# A nanobody against a Jiangella FCD domain-containing protein

A lone tryptophan, in a loop just past a run of arginines, marks this site on an FCD domain-containing protein from Jiangella. The binder is a 117-residue nanobody. All structures and outcomes here are model predictions, and none comes from an experiment.

Target: MSTPDALPHPLGTLFADILAARAERRRQAAQKVFDPGAQGAALRESLRALEAYAEALERRRWPVPRQIQQDIRLHRALCQVLRH

Starting binder: QVQLVESGGGLVQSGDSLRLSCTASGRSLSNYLRGWYRQAPGKRRELVADINHEGDAIYADSVKGRFTISRDNTKDTVYLQMNSLKPEDTAVYYCNAFNPRRPEGYWGKGTQVTVSS

Predicted complex (target, then binder):
Amino acid sequence: MSTPDALPHPLGTLFADILAARAERRRQAAQKVFDPGAQGAALRESLRALEAYAEALERRRWPVPRQIQQDIRLHRALCQVLRH
Amino acid sequence: QVQLVESGGGLVQSGDSLRLSCTASGRSLSNYLRGWYRQAPGKRRELVADINHEGDAIYADSVKGRFTISRDNTKDTVYLQMNSLKPEDTAVYYCNAFNPRRPEGYWGKGTQVTVSS
Repeated sequence: MSTPDALPHPLGTLFADILAARAERRRQAAQKVFDPGAQGAALRESLRALEAYAEALERRRWPVPRQIQQDIRLHRALCQVLRH
Repeated sequence: QVQLVESGGGLVQSGDSLRLSCTASGRSLSNYLRGWYRQAPGKRRELVADINHEGDAIYADSVKGRFTISRDNTKDTVYLQMNSLKPEDTAVYYCNAFNPRRPEGYWGKGTQVTVSS
């Protein structure tokens, strides 16, 4: 490790969680064999990551980007459809 | 090429005040979150204070009422006024700039603050 002072910003870490969850949702959507448990888990993790980022921004009174707001609304709607 | 340079660290006694400065060069960061973080030996880095592009600030509970963050966008500089310093405040203090819209962030190299009892 050649730059020991290069610590990740907490908001950067939260954003990376969003990207990872998005990638997992794309991987699940591309599967030929439907796995509703894995798709539901990927959806719930994506929503968790989006909400965590938005909450951290709101705590700082930084506006939540419009795309993030729209993604949260969609994910909440999908999670209600898939609940239990 | 953006660089953040901290200054104002040093050795002080319990109860003293110190003022840290963090100046950005390369381009304007007036629309970034600016902040101070600290790391004591053997501990995780922790938020000390953040200030948004409009001047709204948040603070860690351990420093509320003692520390004040401010910014001067004409100088691309952020300050941390540290009053009533305690030995527990001993750490390397890092300044940060972060834009959540990109996202994009920069760190300074840090400045040591040591508070003796």

Numbering is sequential along each chain. Each step swaps binder residues in the parent sequence, meaning the best design so far.

## Step 1: N96F

Asn96 in CDR3 hydrogen-bonds to the target's His9 and rests against it. Predicted binding after N96F is far weaker. The model cannot place the variant reliably, perhaps because phenylalanine adds bulk and cannot make that bond.

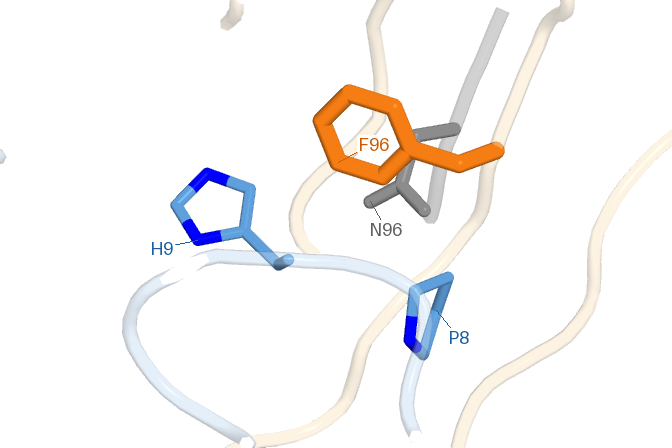
N96F near the target's Pro8 and His9, with the old side chain gray, the new one orange and target residues blue. Here and below, any dashes link polar atoms that lie close in one sampled model; the discussion ignores those that don't recur across predictions.

## Step 2: D50S

Asp50 in CDR2 lies against the target's Arg60 and forms a salt bridge with it. Once D50S is introduced, the binder is expected to hold the target much more loosely. Its position becomes uncertain, probably because neutral serine cannot balance the arginine's charge.

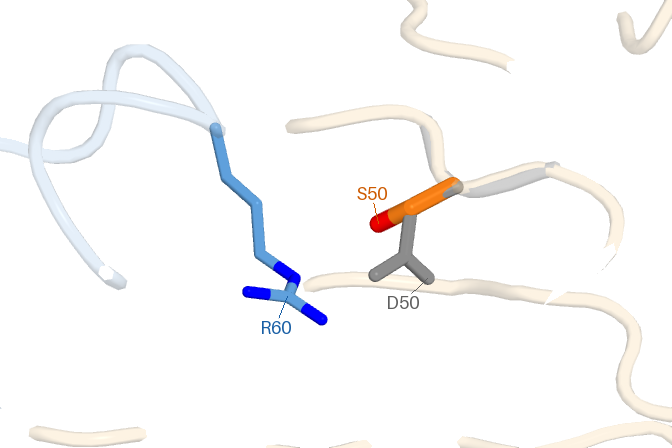
D50S beside the target's Arg60.

## Step 3: L33E

Leu33 in CDR1 nestles against the target's Arg60 and Trp62. The binder with L33E falls far short of the parent sequence in the prediction. No dependable complex emerges. Even with an arginine nearby, burying a carboxylate here may be costly.

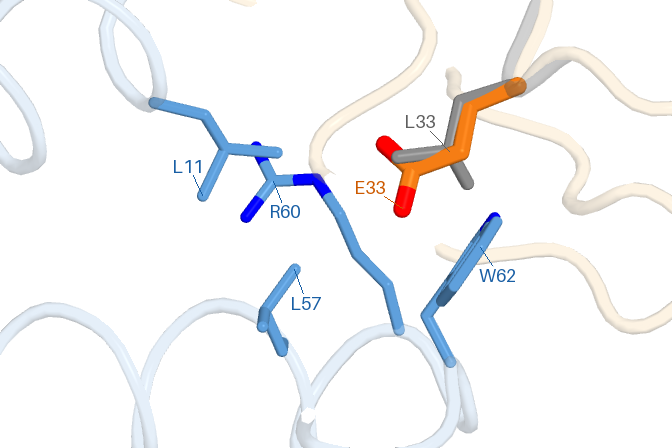
L33E, laid onto the earlier design's pose, with the target's Leu11, Leu57, Arg60 and Trp62.

## Step 4: L33Y/P103V

Leu33 contacts the target's Arg60 and Trp62, while Pro103 in CDR3 meets its Phe15. Modelled binding after L33Y/P103V is much weaker, and the docking is unreliable. Tyrosine may crowd the site, or valine may loosen the loop, but the two effects cannot be separated.

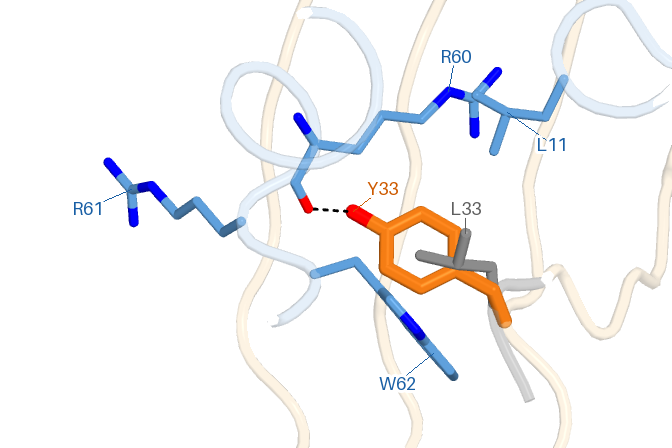
L33Y among the target's Leu11, Arg60, Arg61 and Trp62.

## Step 5: I58F/F98V

Ile58 in CDR2 leans on the target's Arg60, and Phe98 in CDR3 covers its His9, Leu11 and Gly12. With I58F/F98V, the binder is predicted to bind far more loosely. Phe58 only grazes the target's Arg59, and Val98 reaches just His9. Neighboring binder residues gain contacts with Leu11 and Trp62, apparently too little to compensate. Either swap could be responsible.

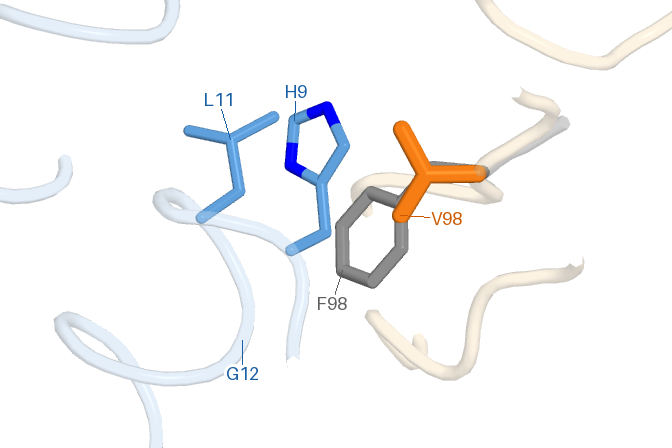
F98V with the target's His9, Leu11 and Gly12.

## Step 6: R101D

Arg101 in CDR3 lies against the target's Trp62. The binder with R101D is predicted to outbind the parent sequence. Asp101 keeps that contact and adds a hydrogen bond, plausibly to the indole NH, although the binder's Trp107 loses its packing on His9. Negative charge may also suit this arginine-rich region. R101D is carried forward.

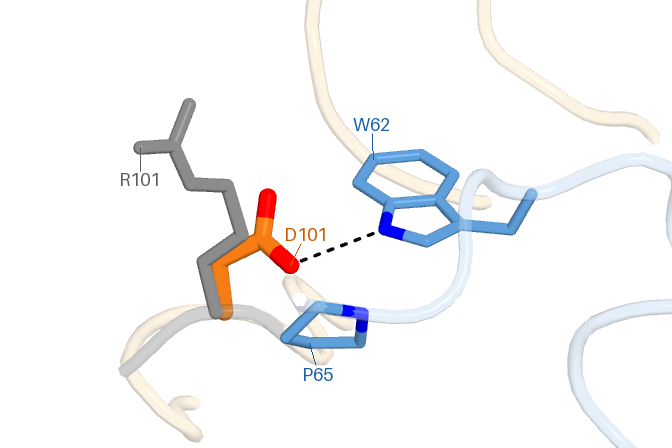
R101D near the target's Trp62 and Pro65.

## Step 7: G105N

Gly105 in CDR3 has no lasting contact with the target. Computed binding after G105N is stronger. Asn105 hydrogen-bonds to the backbone of the target's Leu7 and rests on His9, probably helping to pin the N-terminal loop. Other contacts shift: the binder's Trp107 reaches Asp5, Asn52 replaces Leu33 against Trp62, and Asn96 stops packing on His9. G105N joins the parent sequence.

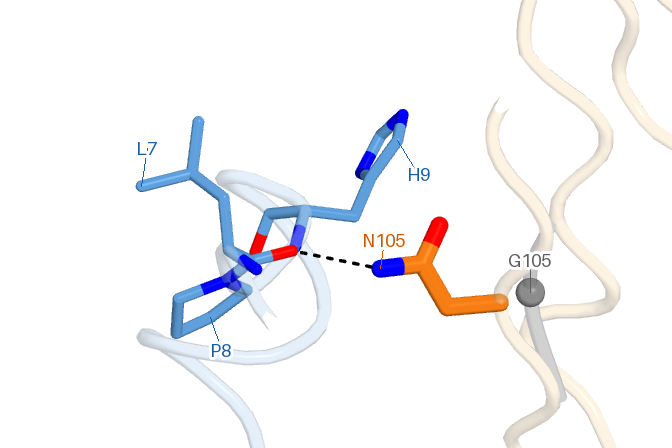
G105N alongside the target's Leu7, Pro8 and His9.

## Step 8: F98Y/P100Y

Phe98 covers the target's His9, Leu11 and Gly12. Pro100 in CDR3 touches its Leu57 and Trp62, and makes a backbone hydrogen bond to Tyr53. With F98Y/P100Y in place, the expected hold is much looser, and the model settles on no trustworthy arrangement. Both swaps add bulk, so crowding by either is plausible.

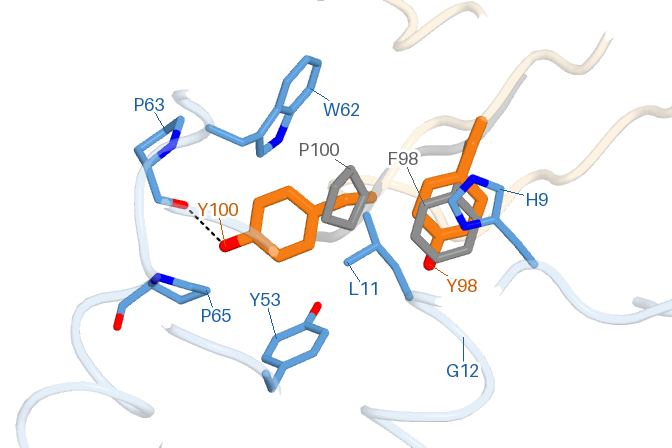
F98Y/P100Y with the target's His9, Leu11, Gly12, Tyr53, Trp62, Pro63 and Pro65.

## Step 9: D50W/D101L

Asp50 pairs with the target's Arg60, and Asp101 hydrogen-bonds to its Trp62. The binder with D50W/D101L badly underperforms the parent sequence in the model and cannot be placed with certainty. Neither replacement can reproduce its aspartate's interaction. Step 2 suggests that losing Asp50 could be enough by itself.

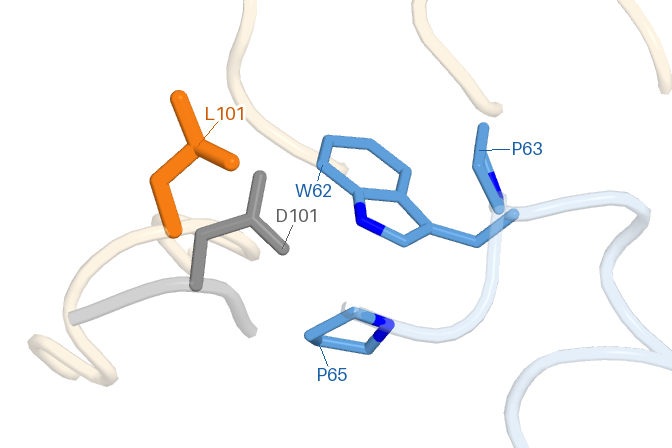
D101L, laid onto the earlier design's pose, near the target's Trp62, Pro63 and Pro65.

## Step 10: I58N

Ile58 rests on the target's Arg60. Predicted binding after I58N is weaker. Asn58 only brushes the arginine, while the binder's Leu33 regains Trp62. In this background, the loss of nonpolar contact is the likely cost.

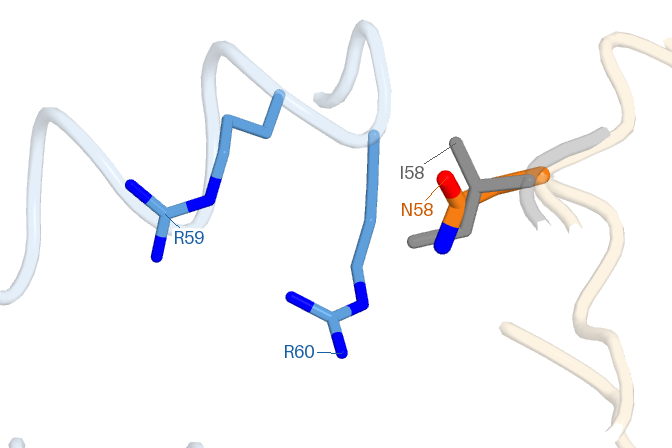
I58N by the target's Arg59 and Arg60.

## Step 11: N52E

Asn52 in CDR2 hydrogen-bonds to the backbone of the target's Arg60 and Arg61, and touches Trp62. Once N52E is made, the binder is predicted to bind much more loosely. Glu52 hardly meets either arginine. It is longer and lacks the amide hydrogen-bond donor, so it probably cannot fit against that backbone.

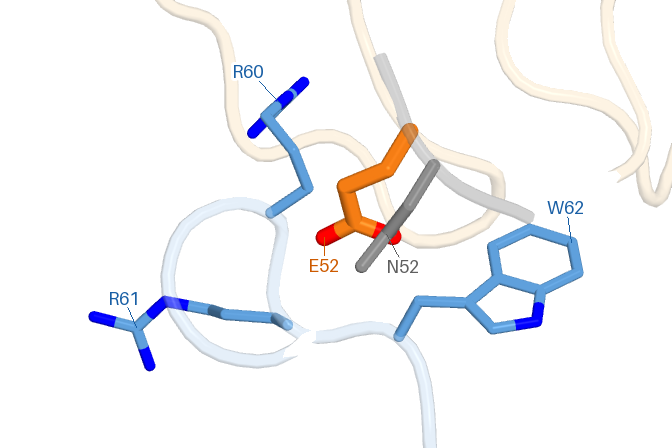
N52E with the target's Arg60, Arg61 and Trp62.

## Step 12: L29F

Leu29 in CDR1 makes no consistent contact with the target. The binder with L29F roughly matches the parent sequence in predicted binding. Phe29 also stays off the interface, which likely explains the result, and Leu33 merely takes over from Asn52 against the target's Trp62. The swap is not kept.

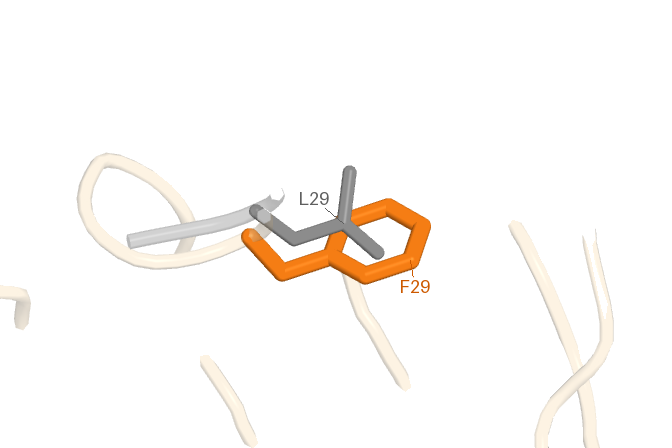
L29F, with no target residue close enough to be drawn.

## Step 13: N31L/D101L

Asn31 in CDR1 skims the target's Trp62, while Asp101 lies against it and forms a hydrogen bond. Modelled binding after N31L/D101L is far weaker. Leu31 still only skims Trp62, Leu101 shifts to the target's Pro65, and the binder's Asn52 loses its bond to Arg61. D101L is the likelier cause, though no variant isolates it.

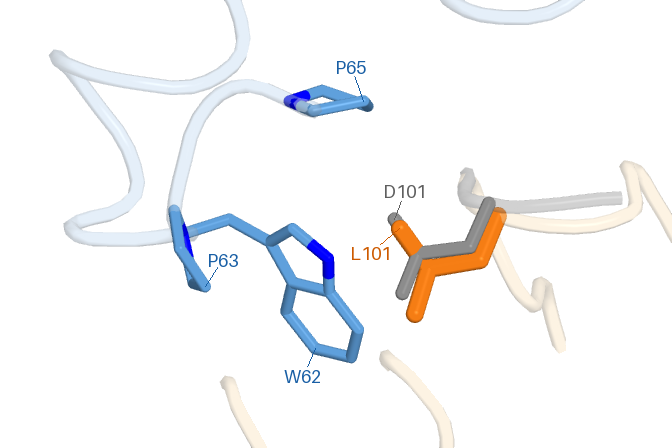
D101L beside the target's Trp62, Pro63 and Pro65.

## Step 14: E54R/P103Q

Glu54 in CDR2 has no regular partner on the target, and Pro103 contacts its Phe15. With E54R/P103Q, the binder is expected to bind more tightly. Arg54 hydrogen-bonds to the backbone of the target's Arg61, while Gln103 keeps Phe15 and adds a bond to Tyr53. Leu33 returns to Trp62 as Asp50 and Asn52 lose some packing. Either new bond could explain the gain, and both swaps are carried forward.

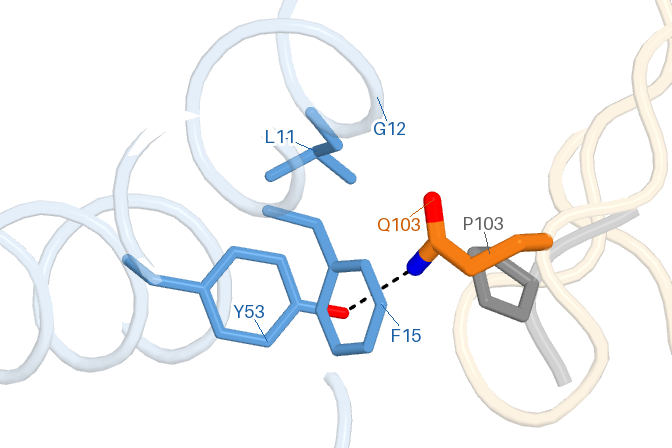
P103Q with the target's Leu11, Gly12, Phe15 and Tyr53.

## Step 15: I58N

Ile58 still leans on the target's Arg60, now with E54R/P103Q present. The binder with I58N about equals the parent sequence in the prediction. Unlike in step 10, Asn58 stays against Arg60, and Asp50 and Asn52 recover their packing. The swap's cost therefore seems to depend on its surroundings. Ile58 is retained.

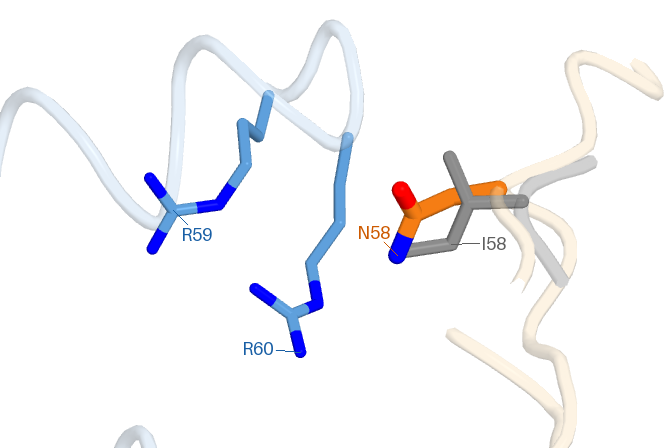
I58N near the target's Arg59 and Arg60.

## Step 16: P100S

Pro100 sits against the target's Leu57 and Trp62, with its backbone bonded to Tyr53. Computed binding after P100S is much weaker, and the binder's placement is unresolved. Proline's ring probably supplies both a compact nonpolar surface and a loop shape that serine cannot maintain.

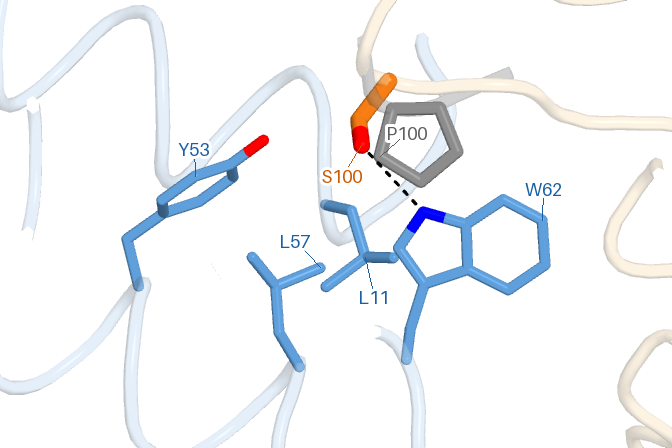
P100S among the target's Leu11, Tyr53, Leu57 and Trp62.

## The resulting design

The best design carries E54R/R101D/P103Q/G105N. It is predicted to bind far better than the starting binder, with a confidently modelled interface.

Final binder: QVQLVESGGGLVQSGDSLRLSCTASGRSLSNYLRGWYRQAPGKRRELVADINHRGDAIYADSVKGRFTISRDNTKDTVYLQMNSLKPEDTAVYYCNAFNPDRQENYWGKGTQVTVSS

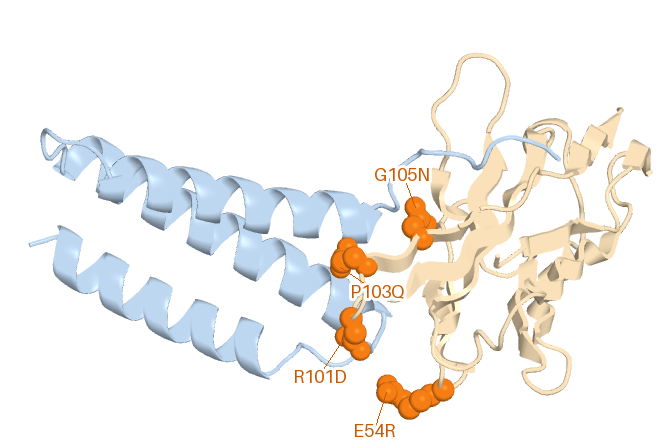
The final complex, with the target pale blue, the binder pale orange and side chains that differ from the start as orange spheres.

## What this target wants

Around the target's Arg60, Arg61 and Trp62, the predictions favor a carboxylate at binder position 50, a short amide at 52, a medium nonpolar side chain at 33, proline at 100 and a hydrogen-bond acceptor such as aspartate at 101. Isoleucine is the safer choice at 58. His53 and Asp56 also contact this loop but are untested.

Toward the target's N-terminus, the favored binder has asparagine at 105 and retains Phe98 and Asn96, although Asn96 shows no steady contact in the final model. Framework residues Tyr37, Arg45 and Trp107 line this side. Arg54 and Gln103, favored as a pair, add hydrogen bonds to the target's Arg61 and Tyr53.

The predictions argue against glutamate at 33 or 52, phenylalanine at 96, and serine at 50 or 100. Added bulk at 33, 50, 98 or 100 and leucine at 101 are also suspect, though each appears only in a double swap.